# Editing a nanobody against a STAS domain-containing protein

The target is a STAS domain-containing protein from Candidatus Falkowbacteria.

Target sequence: MIKLSRKEIDMHSIPMEERGDIVILRLDGPLDPAHANALQHYLAILLTAGWKKVIIDMNEVSAILSYGCGTLTHLIKEAKQNGMQMKFFGFQPEPKAVLERNNIDKILPCYATEEEAIASFSS

Starting nanobody, numbered sequentially rather than by an antibody scheme: QVQLQESGGGLVQAGDSLRLSCAASGRTFDLLAMGWFRQAPGKEREFVAGIRLSSGSTHYADFVKGRFTISRDNVKNTVYLQMNSLKPEDTAVYYCAATTFNARKITERLMQYWGQGTQVTVSS

Structure prediction before any mutation:
Amino acid sequence: MIKLSRKEIDMHSIPMEERGDIVILRLDGPLDPAHANALQHYLAILLTAGWKKVIIDMNEVSAILSYGCGTLTHLIKEAKQNGMQMKFFGFQPEPKAVLERNNIDKILPCYATEEEAIASFSS
Amino acid sequence: QVQLQESGGGLVQAGDSLRLSCAASGRTFDLLAMGWFRQAPGKEREFVAGIRLSSGSTHYADFVKGRFTISRDNVKNTVYLQMNSLKPEDTAVYYCAATTFNARKITERLMQYWGQGTQVTVSS
């Protein structure tokens, strides 16, 4: 019996959690085109469902490819244009260096921890 | 783009069993989780049971553990709620819900699709 297609869909899916009116997306693995497409898909669905506060957990993201930097920039712009606040936390050292080299660390709302990102919606 | 249809509700006596069904149709291959919720008159809708469609793992509200079992039929895109040892306090409208989200917890706000509900009434 073949169950690989649903497992394949689940493998590319992004785990998410609800914290009151905040939803947290937990990325796992490199920010490649597949994960970038999944983020864009989930953002569109979350906007339609009326979510306005989204946090992206970067703790398990081991690499950000050149495509990924452009994707993050686009996601923040799209979220802002639609009244959604999108924030990030937990960049590993190498992905953080990639953001700095590409000068996008200045435009990403980045935090060290989940708690700090959550608290930022209250300040 | 996904339709959910519940069936199997009805009037039963305390101690009886019922099996609810939820058939999913439309673009169902993207669904990652389905679950059952219930709403008694004058109360908020509450989670009953959920299942992850990729792994088959199940989750239950504390008040129904041991009495209810959620299961699925992948061929028919159908999930079931086997309800045993029914009590009058189980009287409610039971709703099926589904989502394409990889939700860590199956919660009402993360469900994208809802059925119309099926009434379960348990008389003493």
């Amino acid at each position: 019996m073949i169950k690989l297609s649903r497992k394949e869909i689940d493998m590319h899916s992004i785990p998410m959690e609800e914290r009151g009116d905040i939803v947290i997306l937990r990325l796992d693995g490199p920010l490649d085109p597949a994960h970038a497409n999944a983020l864009q898909h989930y953002l569109a669905i979350l906007l339609t469902a009326g979510w306005k506060k989204v946090i992206i957990d970067m703790n398990e993201v081991s690499a950000i490819l050149s495509y990924g930097c452009g994707t993050l920039t686009h996601l923040i712009k799209e979220a802002k244009q639609n009244g959604m606040q999108m924030k990030f936390f937990g960049f590993q050292p190498e992905p953080k260096a990639v953001l700095e080299r590409n000068n996008i660390d200045k435009i990403l709302p980045c935090y060290a921890t989940e708690e700090e990102a959550i608290a930022s919606f209250s300040s | 783009q996904v339709q959910l249809q519940e069936s199997g509700g009805g009037l039963v006596q305390a101690g009886d069993s019922l099996r609810l069904s939820c058939a999913a149709s439309g673009r169902t291959f993207d669904l990652l989780a389905m679950g059952w919720f219930r709403q008694a008159p004058g109360k908020e809708r509450e989670f009953v049971a959920g299942i992850r469609l990729s792994s088959g793992s199940t989750h239950y509200a504390d008040f129904v553990k041991g009495r209810f079992t959620i299961s699925r039929d992948n061929v028919k895109n159908t999930v079931y709620l086997q309800m045993n040892s029914l009590k009058p306090e189980d009287t409610a409208v039971y709703y099926c819900a589904a989502t394409t989200f990889n939700a860590r917890k199956i919660t009402e706000r993360l469900m994208q699709y809802w059925g119309q509900g099926t009434q379960v009434t348990v008389s003493s």

All structures and effects on binding here are computed rather than measured, and reflect how a structure prediction model judges the interface.

1. Problem: How does T28K/D30T/R109N/L110I affect the starting nanobody? Solution: The modelled interaction gets much weaker. Before the edits, the binder's CDR3 residues R109 and L110 lie against target W51, with L110 also reaching target M16. In CDR1, T28 and D30 only graze target R6 and I9. The candidate has no reliable placement, and no single edit can be blamed. The starting nanobody remains the working design.

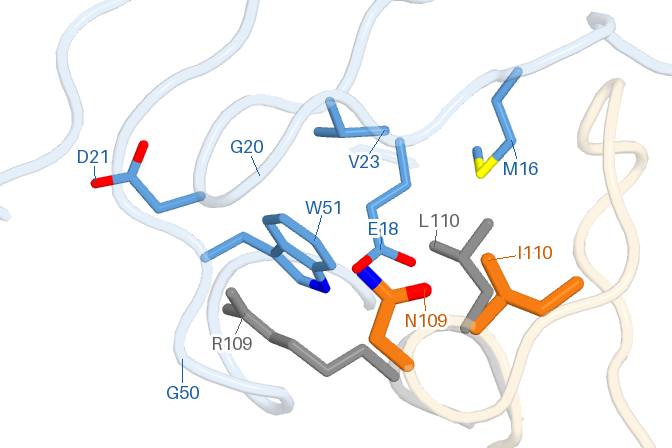
R109N/L110I is overlaid on the earlier pose near target M16 and W51, with old side chains gray, new ones orange and target residues blue. In every panel, a dashed line is a polar contact in that particular model; only those that persist from model to model count as bonds in the text.

2. Problem: What does N102D do? Solution: It is predicted to weaken binding greatly and is dropped. Binder N102 hydrogen-bonds to target S13, rests against S13, I14 and P15, and pairs its backbone with that of M16. Aspartate is similar in shape but trades the amide's hydrogen-bond donor for a negative charge. That may be costly in this sequence context, though the new pose is too uncertain to tell.

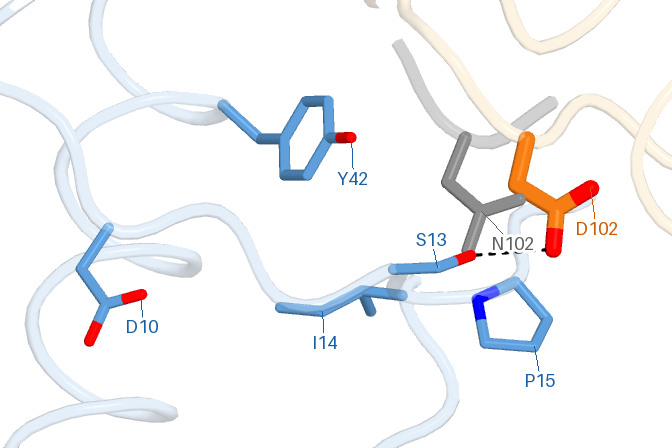
N102D is shown with target S13, I14 and P15.

3. Problem: How does S54K/F101L/A103L/T107S fare? Solution: It outperforms the working design in silico and replaces it. In the binder's CDR2, K54 forms a salt bridge with target D10, where serine made a hydrogen bond. In CDR3, L101 keeps the hydrophobic contacts with target M16, Y42 and I45 but loses L46, while L103, like alanine, just brushes M16. Binder S107 retains the hydrogen bond to target E18 and now also fits against it. Elsewhere, binder F29 shifts from target I9 to R6, and binder L31 and L32 let go of target R6 and D10. The salt bridge may help, but its effect is not isolated.

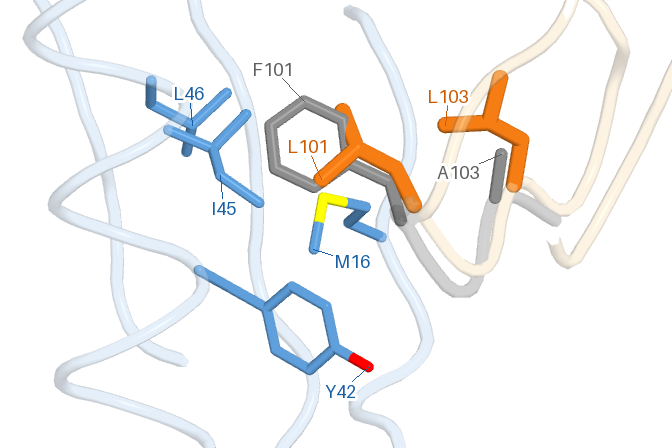
F101L/A103L is shown with target M16, Y42, I45 and L46.

4. Problem: What follows from F29L? Solution: The modelled interaction is about the same, and the working design keeps F29. This CDR1 ring leans on target R6, whereas leucine finds no lasting contact. That contact therefore seems to contribute little at this stage.

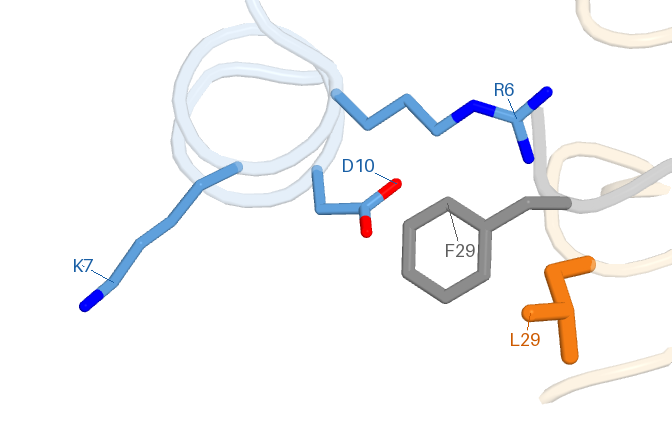
F29L is shown with target R6, K7 and D10.

5. Problem: What is the effect of F29D/T100Y? Solution: The candidate underperforms in silico and is set aside. Binder D29 only skims target R6, despite their opposite charges. Binder T100 lightly touches target Y42 and I45, and the larger tyrosine only grazes Y42. Since leucine also gives up the R6 contact without penalty, that loss alone hardly explains the result.

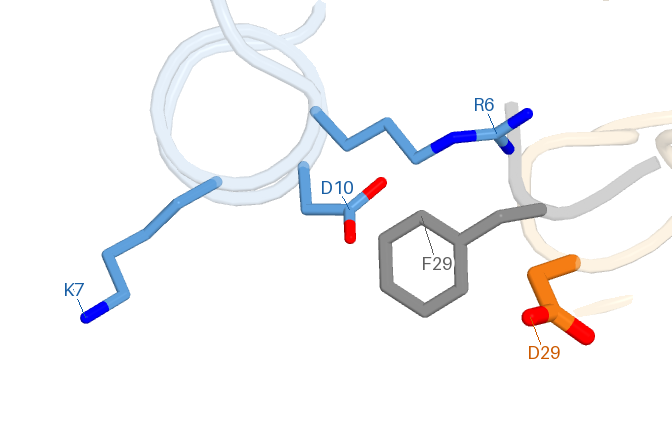
F29D is shown beside target R6, K7 and D10.

6. Problem: How does D30A compare with the working design? Solution: It is predicted to strengthen binding and is carried forward. In CDR1, aspartate makes marginal contact with target R6, and alanine makes equally marginal contact with target I9. Removing a charge near a hydrophobic side chain could help, but the contacts do not explain the gain.

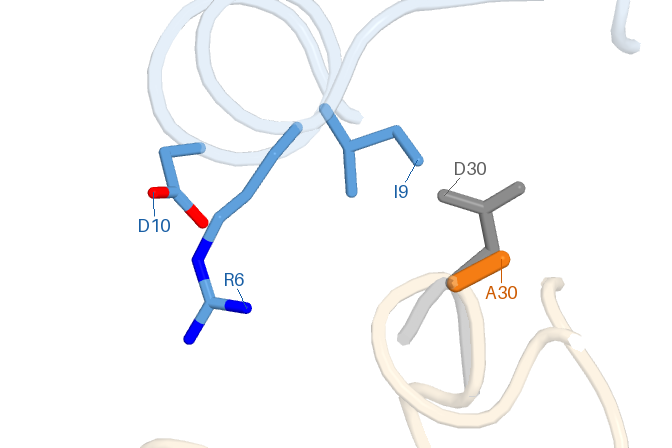
D30A is shown with target R6, I9 and D10.

7. Problem: What happens with R52S/N102D? Solution: The modelled interaction gets stronger, and both edits join the working design. Binder position 52, in CDR2, has no consistent target contact before or after. Binder D102 keeps the contacts with target I14 and P15 and the backbone bond to M16, but gives up the hydrogen bond to S13. Binder K54 now bonds to that serine, and binder L103 settles against target M16. N102D alone fared poorly in candidate 2, so context matters: perhaps K54 takes over as donor, or removing R52 lets the loops adjust.

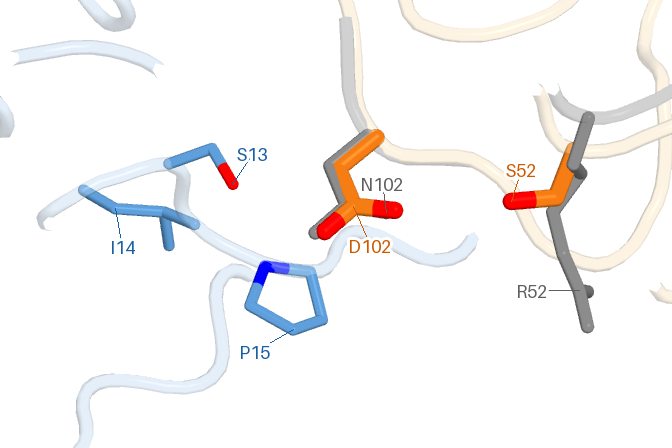
R52S/N102D is shown with target S13, I14 and P15.

8. Problem: What does S107W do? Solution: It underperforms by a wide margin in silico, so S107 stays. This small CDR3 residue sits against target E18 and hydrogen-bonds to it. With tryptophan, no dependable pose emerges. Both serine and threonine make the bond, suggesting that the site suits a compact hydroxyl side chain better than a bulky ring.

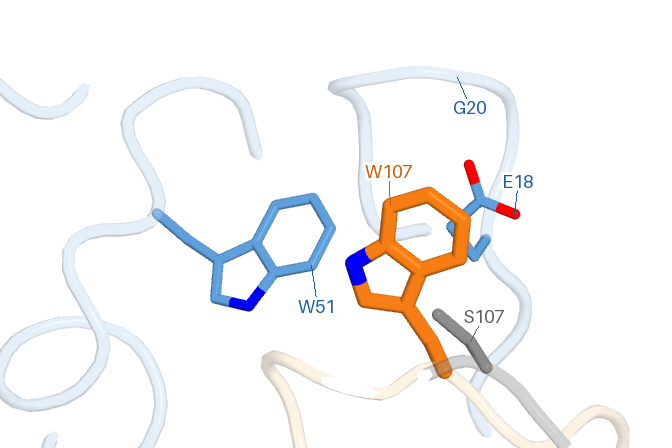
S107W is shown with target E18, G20 and W51.

9. Problem: How does L101E fare? Solution: It is predicted to weaken binding sharply and is discarded. Binder L101 nestles against target M16 and I45, while the glutamate candidate cannot be placed with confidence. Burying a charge on this hydrophobic patch, which accepts leucine or phenylalanine, is probably costly.

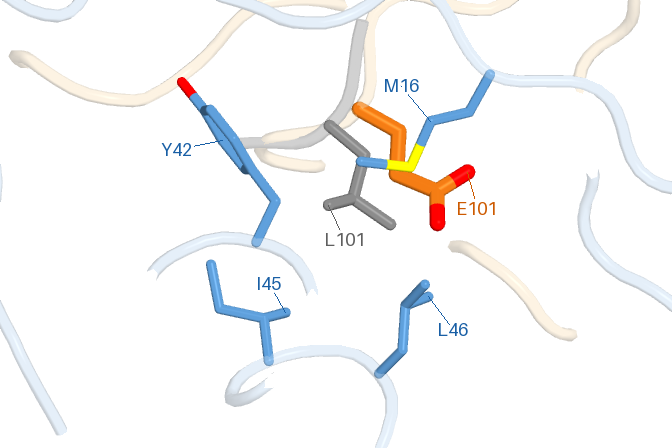
L101E is overlaid on the earlier pose near target M16, Y42, I45 and L46.

10. Problem: What is the effect of K54S? Solution: The modelled interaction gets much weaker, so K54 is retained. The lysine hydrogen-bonds to target S13, whereas serine holds no stable contact. Binder D102 picks up S13, but CDR1 loosens: R27 loses its hydrogen bond to the backbone of target L4, and F29 leaves target R6 and I9. Although serine reached target D10 in the starting nanobody, the present arrangement appears to depend on lysine's length or charge.

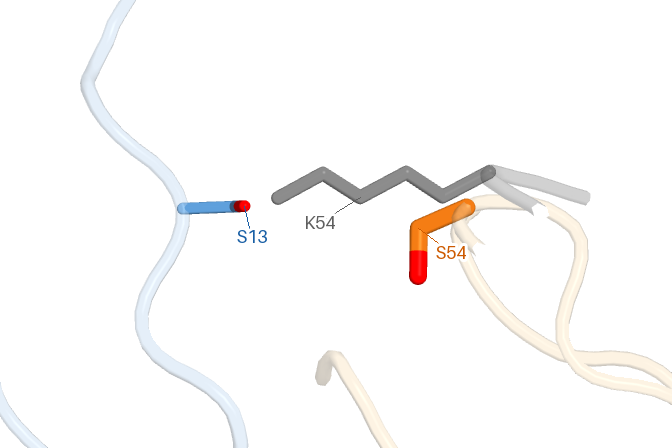
K54S is shown with target S13.

11. Problem: What follows from R109I? Solution: The candidate strongly underperforms in silico and is not kept. Binder R109 lies against target W51, and isoleucine leaves the pose unresolved. Arginine's long chain and flat, positive tip suit an aromatic ring, and a short, branched hydrophobic residue probably cannot reproduce that fit.

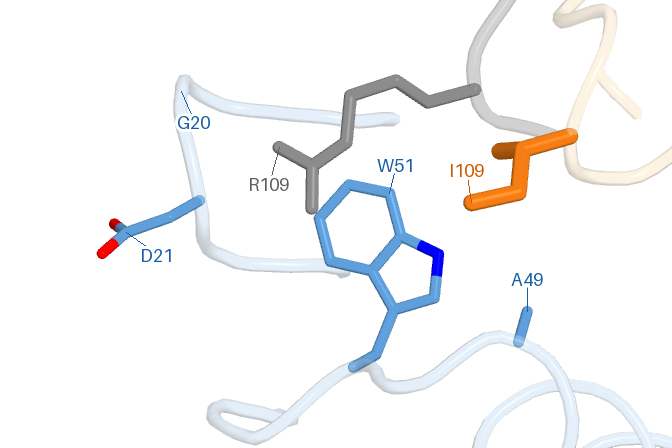
R109I is shown with target G20, D21, A49 and W51.

12. Problem: How does K54P/D102V/L103P/L110F compare? Solution: It is predicted to weaken binding greatly, and the working design stands. Beforehand, binder K54 bonds to target S13, D102 meets target I14, P15 and M16, L103 touches target M16, and L110 touches target W51. No trustworthy pose remains afterward. Prolines restrict the backbone and may distort both loops, but any of the edits could contribute.

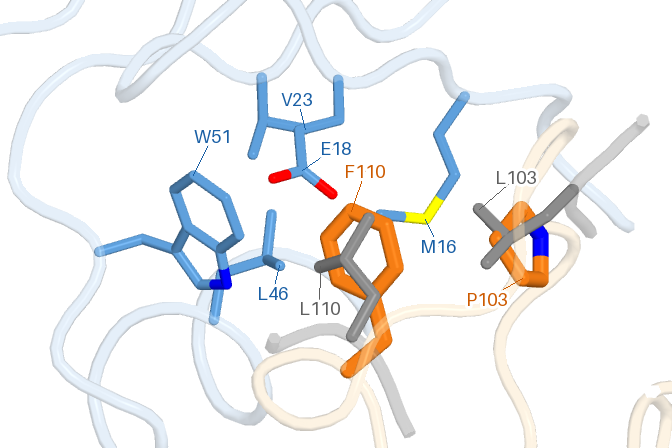
L103P/L110F is shown with target M16, V23, L46 and W51.

13. Problem: What happens with D102I? Solution: The modelled interaction becomes far weaker, and the edit is dropped. Binder I102 keeps target P15 and the backbone bond to M16, but touches S13 instead of I14. Binder R104 gains a backbone bond to target M16 while coming near the like-charged target R26. In CDR1, R27 loses target L4, and F29 and L32 lose target I9. The branched side chain may shift the nanobody at CDR1's expense.

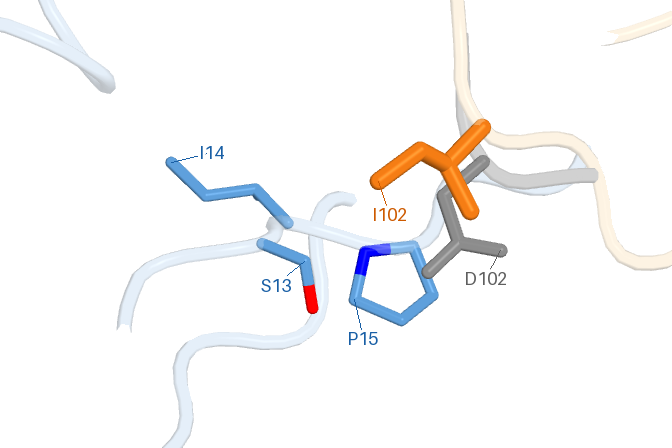
D102I is shown with target S13, I14 and P15.

14. Problem: How does D102T fare? Solution: It underperforms heavily in silico, so D102 stays. Threonine likewise trades target I14 for S13 while keeping P15 and the M16 backbone bond. Binder R104 gains a backbone bond to target M16, and binder K54 exchanges its hydrogen bond to target S13 for contact with D10. Binder R27 and F29 again lose target L4 and I9. Polarity alone seems insufficient, and branching or the lost charge could underlie both this result and isoleucine's.

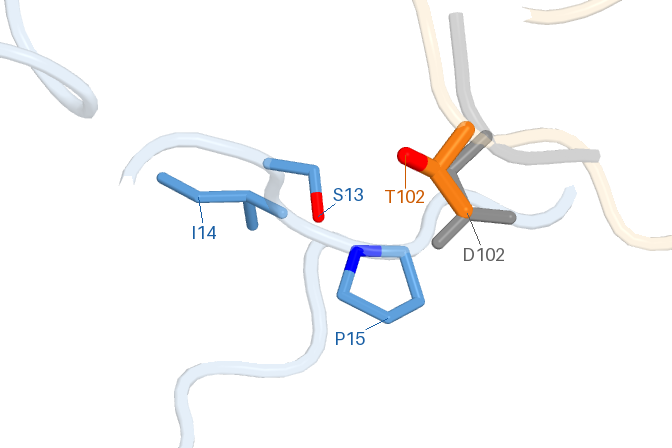
D102T is shown beside target S13, I14 and P15.

15. Problem: What does S107K/R109W do? Solution: It is predicted to weaken binding substantially, and neither edit is kept. It replaces the binder's hydroxyl at target E18 and its arginine at target W51. A salt bridge and aromatic stacking are conceivable, yet no convincing pose appears. Both positions were sensitive to single edits, so either change could be responsible.

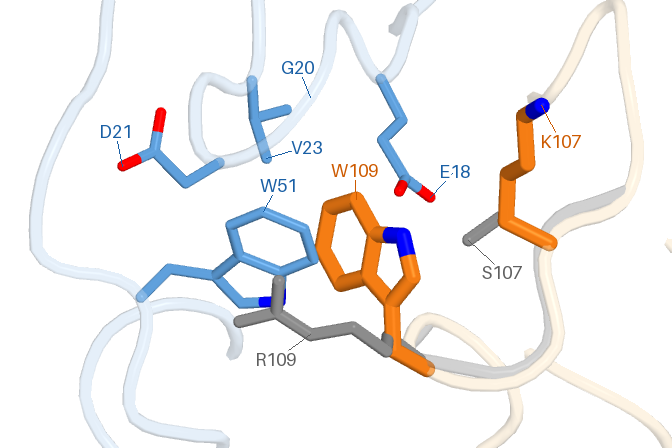
S107K/R109W is overlaid on the earlier pose near target E18, D21 and W51.

16. Problem: What is the effect of F29M/L32I/D102S/L110P? Solution: The modelled interaction gets much weaker, leaving the working design unchanged. The edits alter the binder's CDR1 contacts with target R6 and I9, and its CDR3 contacts with target I14, P15, M16 and W51. The candidate cannot be positioned reliably. Proline may bend CDR3 unfavorably, but the edits' effects cannot be separated.

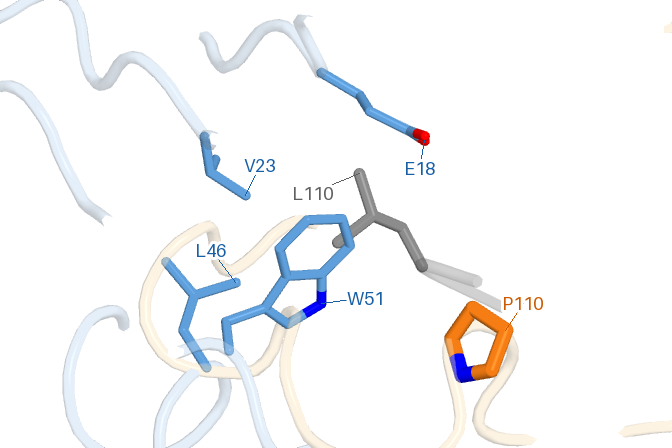
L110P is overlaid on the earlier pose near target V23, L46 and W51.

The best design overall is candidate 7, which carries D30A/R52S/S54K/F101L/N102D/A103L/T107S. It far outperforms the starting nanobody in silico, and its interface is predicted with confidence.

Final sequence: QVQLQESGGGLVQAGDSLRLSCAASGRTFALLAMGWFRQAPGKEREFVAGISLKSGSTHYADFVKGRFTISRDNVKNTVYLQMNSLKPEDTAVYYCAATTLDLRKISERLMQYWGQGTQVTVSS

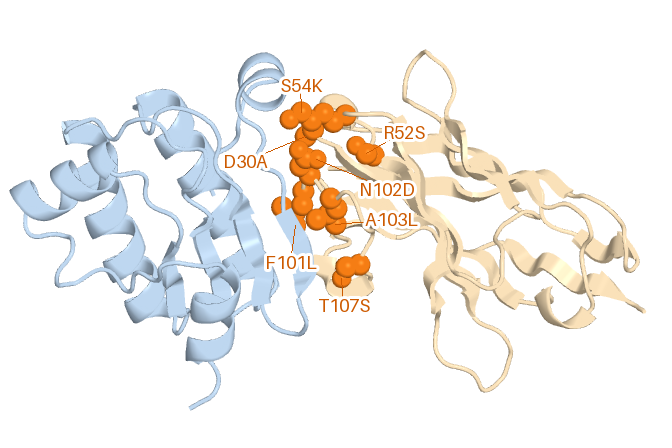
The final complex shows the target in pale blue and the binder in pale orange, with side chains that differ from the start as orange spheres.

Against this target, the predictions favor an interface carried mainly by the binder's CDR3. They favor hydrophobic side chains at 101 and 103 against target M16, with 101 also reaching I45, and a small hydroxyl residue at 107 for target E18. Arginine at 109 and leucine at 110 cover target W51, although 103 and 110 were never edited alone. Aspartate at 102, lying along target I14 to M16, is favored only in the later context that includes binder S52 and K54, with the lysine reaching target S13. In CDR1, they favor alanine at 30 and keeping R27, F29 and L32 in touch with target L4, R6 and I9. They disfavor a negative charge at binder position 101, isoleucine or threonine at 102, bulk at 107, a short hydrophobic residue at 109, and a return to serine at 54.